The target is pyrimidine/purine nucleoside phosphorylase from Paracidovorax citrulli.

Target sequence: MTTEKIDGVSVTARANVYFDGKCVSHGITFPDGTKKSVGVILPATLTFNTGAPEIMECVGGACEYKLDGTDAWVKSGEGDKFSVPGNSKFEIRVTEAYHYICHFG

Starting minibinder sequence: MSRRLRRRLIRLVKRLMDGVQGAFNATNRFYERAIALAERIIRSSSGSRRRRAQRRLDILERQKQQMHIYYNYLSDELAKILRALKA

Modelled complex:
């Protein structure tokens, strides 16, 4: 199942523009105060730091990711989710636009 | 470049990346604590005090996101250097 829509949220109008535009996201806030982000990563190989633990949900395209301390790239396609520990980092590589929901915590 | 020098540079870059990750983690925790405090004040106050706490929360969240953008850029630049040294 691939998420098509997120209803009933406030969208932070100012985007987060990472890596000179290779990743753009917007924060979203649910009525109960829960925060997530929705974003796009354009073709690149990037390294992200994590504060809180994250779950990356693919809602379009695909990526490969490599968690810190591991040796292999793992594929994540539409409907897939992958977890990243907090206070860590991961690499992500993308050859076509990758669309995602990032869940925190 | 000699093999010995390249290995030393790889170790240096790895240590720099670890340092950047540590600084990111510490700074992120500072913002999380400051945001949590602002949120508590908002819940327990009204009128001008609540409005001031809301303005501070908005500033803190924007600063936190700007810090995330900066540190991620820096970490990624170091990762590019590391990949080039290992190639």
């Amino acid at each position: 199942m691939t998420t098509e829509k997120i209803d009933g949220v406030s969208v932070t109008a100012r985007a987060n523009v990472y890596f000179d535009g290779k990743c753009v996201s917007h924060g979203i806030t649910f009525p109960d105060g829960t925060k997530k982000s929705v974003g796009v990563i354009l073709p690149a190989t990037l390294t992200f730091n994590t504060g809180a633990p994250e779950i990356m949900e693919c809602v379009g395209g695909a990526c490969e990711y490599k968690l810190d301390g591991t040796d292999a790239w793992v594929k994540s396609g539409e409907g897939d989710k992958f977890s990243v520990p907090g206070n860590s980092k991961f690499e992500i590589r993308v050859t076509e636009a990758y669309h995602y929901i990032c869940h925190f915590g | 470049m000699s093999r010995r020098l390249r290995r030393r540079l790889i170790r240096l870059v790895k240590r720099l990346m670890d340092g950047v990750q540590g600084a990111f983690n510490a700074t992120n925790r500072f913002y999380e604590r400051a945001i949590a405090l602002a949120e508590r004040i908002i819940r327990s106050s009204s009128g001008s005090r609540r409005r001031r706490a809301q303005r501070r929360l908005d500033i803190l969240e924007r600063q936190k996101q700007q810090m995330h953008i900066y540190y991620n850029y820096l970490s990624d630049e170091l990762a590019k250097i590391l990949r080039a040294l290992k190639a």

All structures and binding outcomes described here were predicted computationally, not measured.

## Trial 1: Y73N

In terms of predicted binding, Y73N made the binder slightly superior to the starting design. On the binder's second helix, Y73 had only grazed target loop residues F19 and D20. The smaller N73 formed a hydrogen bond to the backbone of F19, so a short polar side chain probably suited this loop better than a loosely placed ring. This variant became the current lead.

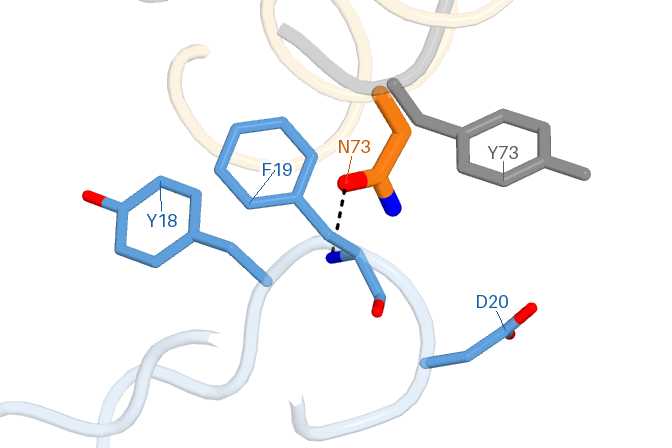
Y73N near target Y18, F19 and D20, with the old side chain in gray, the new one in orange and target residues in blue. Only one of the repeated predictions is pictured each time, with dashes for its possible hydrogen bonds; some don't hold up in repeat predictions, and the text doesn't count them.

## Trial 2: M17E/Q65D/N72A

Relative to the current lead, M17E/Q65D/N72A was predicted to give a slightly better binder. Binder position 17 remained at the fringe of target K89. D65 still lay against target N16 but lacked the glutamine's hydrogen bonds to N16 and Y18. A72 kept the packing on target Y18 and F19 while giving up a hydrogen bond to the N49 backbone. These changes, mostly losses, did not explain the gain. All three substitutions were carried forward.

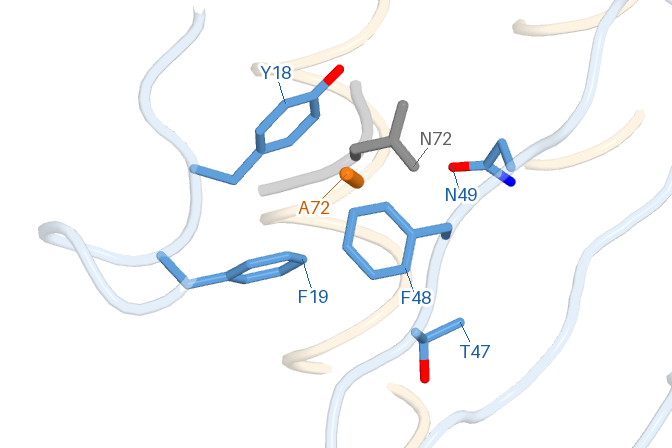
N72A beside target Y18, F19, T47, F48 and N49.

## Trial 3: N25F/A72N/D76N

In the model, N25F/A72N/D76N left complex formation about as favorable as before. F25 rested on target N87 as the asparagine had, and N72 added hydrogen bonds to target N49. N76 held the backbone of target T47 but no longer bonded to its side chain. Elsewhere, binder Q21 lost its contacts with target S88, and binder E61 its salt bridge to target K35. Gains and losses may have cancelled, and the current lead was kept.

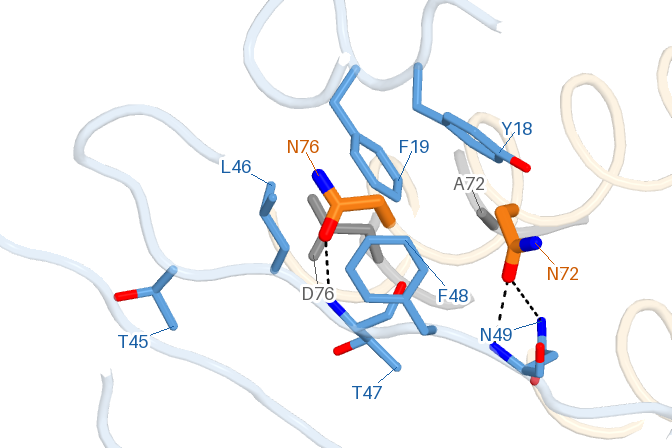
D76N and A72N with target Y18, F19 and T45 through N49.

## Trial 4: D65L/H68I

The computed outcome of D65L/H68I was a large destabilization of the complex. L65 packed on target N16 as the aspartate had. I68 settled against target Y18, whereas the histidine had only brushed Y18, N49 and G51. Binder F24, I69 and D76 lost packing on target G51, N16 and T47, respectively, although other contacts appeared. The two hydrophobic side chains may have shifted how the helix sat, but neither was tested alone. Both were discarded.

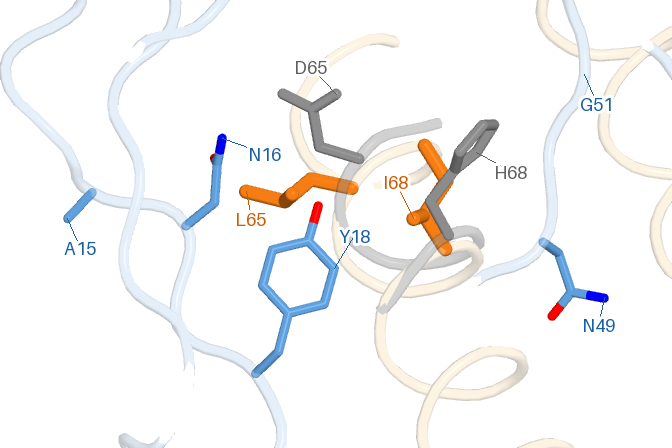
D65L and H68I with target A15, N16, Y18, N49 and G51.

## Trial 5: A34R/E77K

For binding the target, A34R/E77K was predicted to make the binder superior to the current lead. Neither position made a lasting target contact before or after. Elsewhere, binder D65 gained a hydrogen bond to target N16, binder K80 gained one to the backbone of target T45, and binder A72 packed on target F48, while binder N73 lost its bond to target F19. The benefit was presumably indirect, perhaps through overall charge or helix placement. Both substitutions were kept.

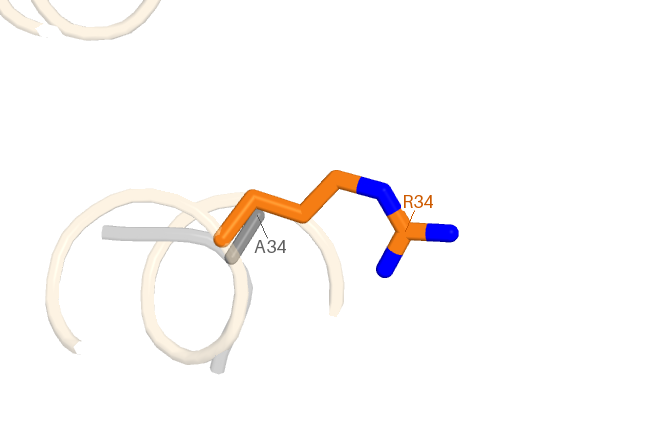
A34R, with no target residue close enough to be drawn.

## Trial 6: E61F

Compared with the current lead, E61F gave a poorer binder in the prediction. E61 had formed a salt bridge with target K35. The phenylalanine could lie against that lysine but could not pair with its charge, which probably accounted for the decline. Hydrogen bonds from binder Q21 to target N49 and from binder D76 to target T47 also disappeared. The glutamate stayed.

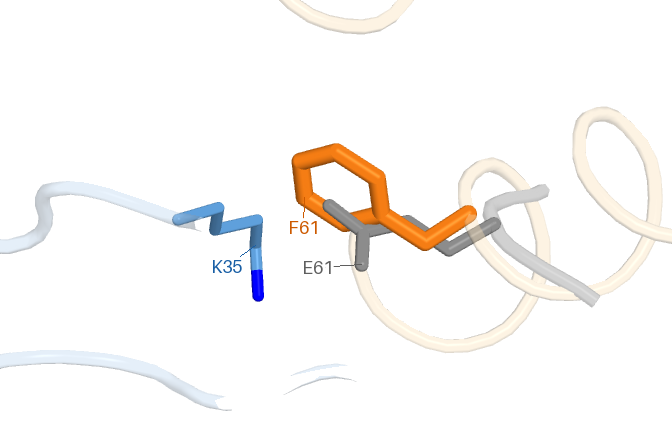
E61F next to target K35.

## Trial 7: S44R/A72S/N73E

S44R/A72S/N73E was predicted to slightly favor complex formation. Binder position 44 had no stable target contact with either side chain. S72 gave up the alanine's packing on target Y18 and F19, stayed against F48 and added a hydrogen bond to the N49 backbone. E73 packed on target F19 and bonded to its backbone, where N73 had by then made only glancing contact. Pairing with exposed backbone groups plausibly helped, though no single substitution could be credited. This variant became the current lead.

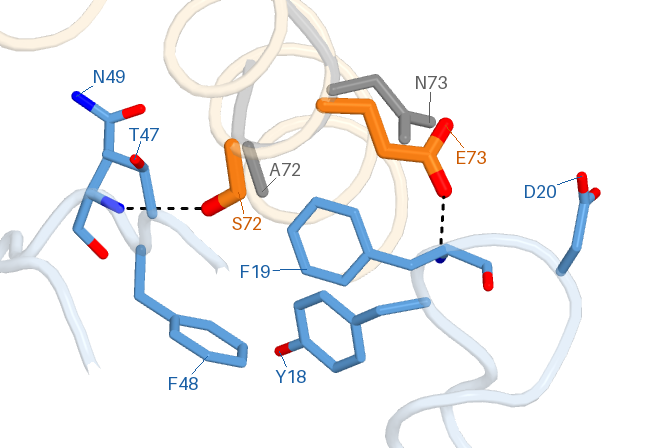
A72S and N73E with target Y18, F19, D20, T47, F48 and N49.

## Trial 8: D76M

As modelled, D76M left the stability of the complex essentially unchanged. D76 had packed on target F19, L46 and T47 and bonded to both the backbone and side chain of T47. Methionine retained only the packing on F19 and L46. A nonpolar side chain against these hydrophobic residues may have made up for the missing hydrogen bonds, suggesting that a negative charge was not essential here. The current lead kept D76.

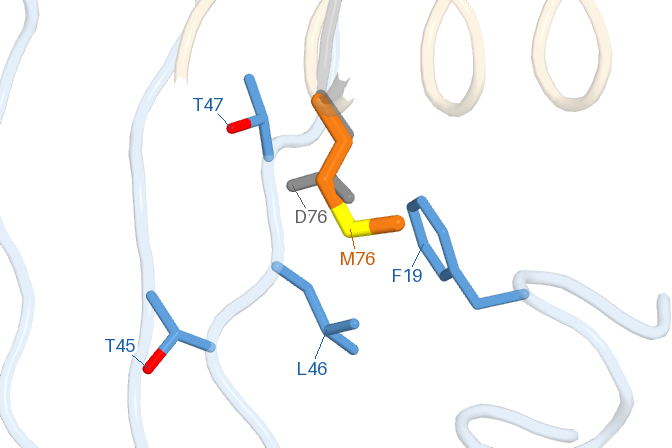
D76M beside target F19, T45, L46 and T47.

## Trial 9: N25K

In expected binding, N25K put the binder on par with the current lead. On the binder's first helix, lysine leaned on target N87 just as asparagine had. Phenylalanine had done the same in trial 3, so this contact seemed to depend little on side-chain chemistry. The substitution was not adopted.

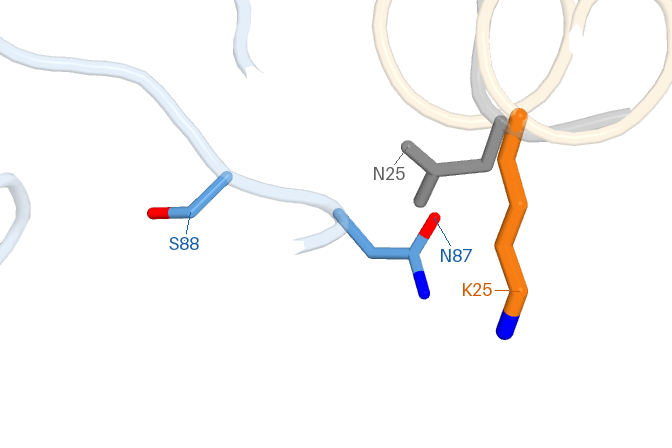
N25K near target N87 and S88.

## Trial 10: N25F/D76N/I81L

Relative to the current lead, N25F/D76N/I81L was computed to give a poorer binder. F25 still met target N87, N76 reproduced the aspartate's contacts with target F19, L46 and T47, and binder position 81 stayed out of steady contact. The substituted residues' contacts thus offered no explanation. Losses elsewhere may have mattered, since binder Q21 let go of target S88 and the backbone of binder S72 lost its bond to target N49. The current lead stood.

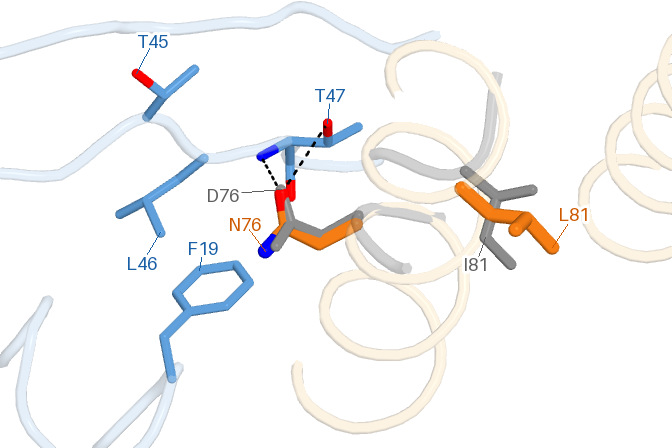
D76N and I81L with target F19, T45, L46 and T47.

## Trial 11: S72N/D76N

According to the prediction, S72N/D76N disfavored complex formation. N72 added packing on target Y18 and F19 but kept only one of the serine's two hydrogen bonds with target N49. N76 lost the packing and side-chain bond to target T47, and binder K80 lost its bond to target T45. Thinner hydrogen bonding along this target strand was a possible cause, although methionine at binder position 76 had tolerated similar losses. Neither substitution was retained.

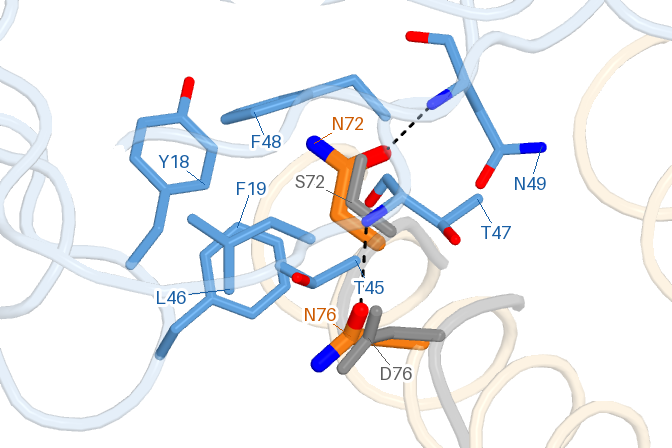
S72N and D76N with target Y18, F19 and T45 through N49.

## Trial 12: E61W/S75T

The modelled effect of E61W/S75T was to destabilize the complex. T75 preserved the serine's hydrogen bond to target N49 and added packing on target T47 and K89. W61 lay against target K35 without the glutamate's salt bridge, and binder D76 lost a bond to target T47. The resemblance to E61F made the aromatic at position 61 the likelier cause, though S75T was never tested alone. The pair was set aside.

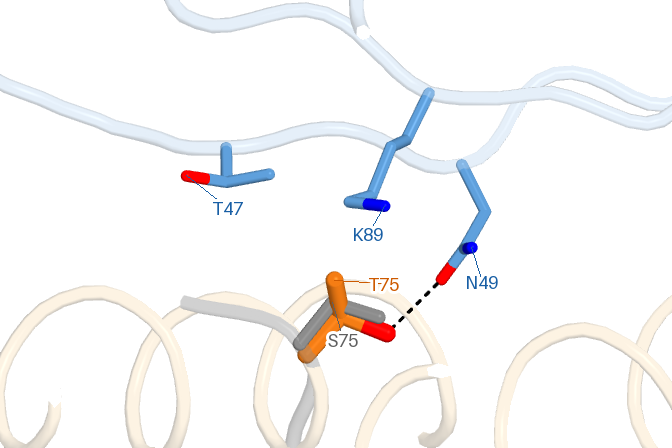
S75T beside target T47, N49 and K89.

## Trial 13: E39D/H68M/S72N

In predicted binding, E39D/H68M/S72N left the binder level with the current lead. Shortening binder E39 removed a marginal contact with target K35, and M68, like the histidine, only skimmed target Y18 and N49. N72 packed on target F19 and F48 and bonded to both the backbone and side chain of N49. Asparagine therefore seemed acceptable at position 72, hinting that D76N had contributed to the decline in trial 11. The current lead was unchanged.

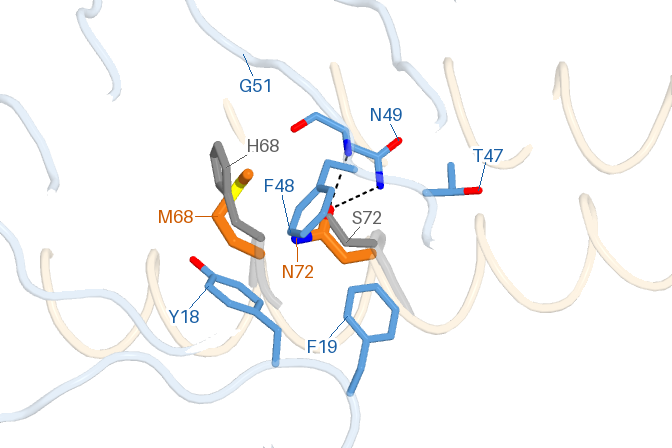
S72N and H68M with target Y18, F19, T47, F48, N49 and G51.

## Trial 14: Q21N/E39D/R62K

Against the current lead, Q21N/E39D/R62K yielded a poorer predicted binder. Q21 had packed on target S88 and bonded to its backbone, whereas N21, one methylene shorter, scarcely reached target N49, N87 and S88. D39 again fell short of target K35. K62 packed on target R14 and, like the arginine, placed a positive charge beside it. The shorter reach at position 21 was a plausible cause, but it was not isolated, and trial 3 had lost the same S88 contacts without a net penalty. None of the three was kept.

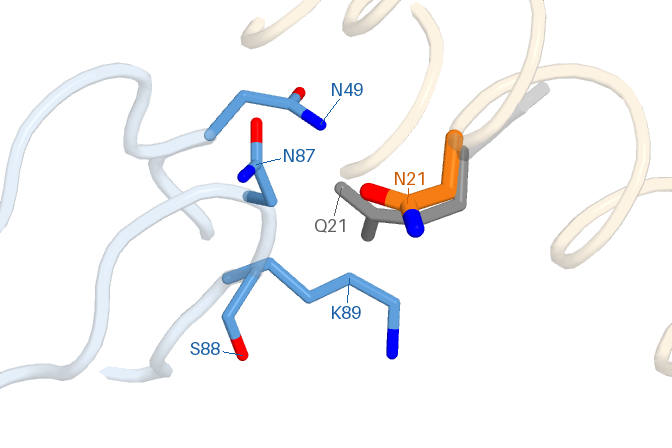
Q21N near target N49, N87, S88 and K89.

## The final design and the target's preferences

The best design overall came from trial 7 and was predicted to bind far better than the start. It carried M17E/A34R/S44R/Q65D/N72S/Y73E/E77K.

Final sequence: MSRRLRRRLIRLVKRLEDGVQGAFNATNRFYERRIALAERIIRRSSGSRRRRAQRRLDILERQKDQMHIYYSELSDKLAKILRALKA

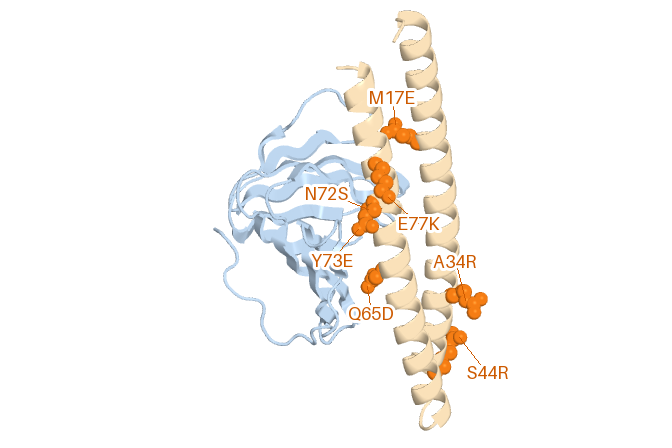
The whole final complex, with the target in pale blue, the binder in pale orange and side chains that differ from the start as orange spheres.

The predictions favored a binder whose second helix laid polar side chains along target T45 to N49 and N16 to F19, often bonding to the backbone. At binder position 73, they preferred asparagine or glutamate, both able to bond to the backbone of target F19, over tyrosine. Position 72 accepted alanine, serine or asparagine, with serine in the best design. Binder D65, S75, D76 and K80 supplied hydrogen bonds to target N16, N49, T47 and T45, respectively, although methionine served about equally well at position 76.

Around these bonds, the favored design packed binder I69 on target N16 and Y18, and binder F24 on target N49 to G51. It matched opposite charges, binder E61 with target K35 and binder R83 with target E91, and kept a glutamine at position 21 long enough to reach target S88. Binder position 25 was more permissive, taking lysine as readily as asparagine.

The predictions argued against an aromatic residue at binder position 61 and, most strongly, against the hydrophobic pair D65L/H68I. They also suggested caution with D76N and Q21N, with less certainty because each appeared only alongside other substitutions.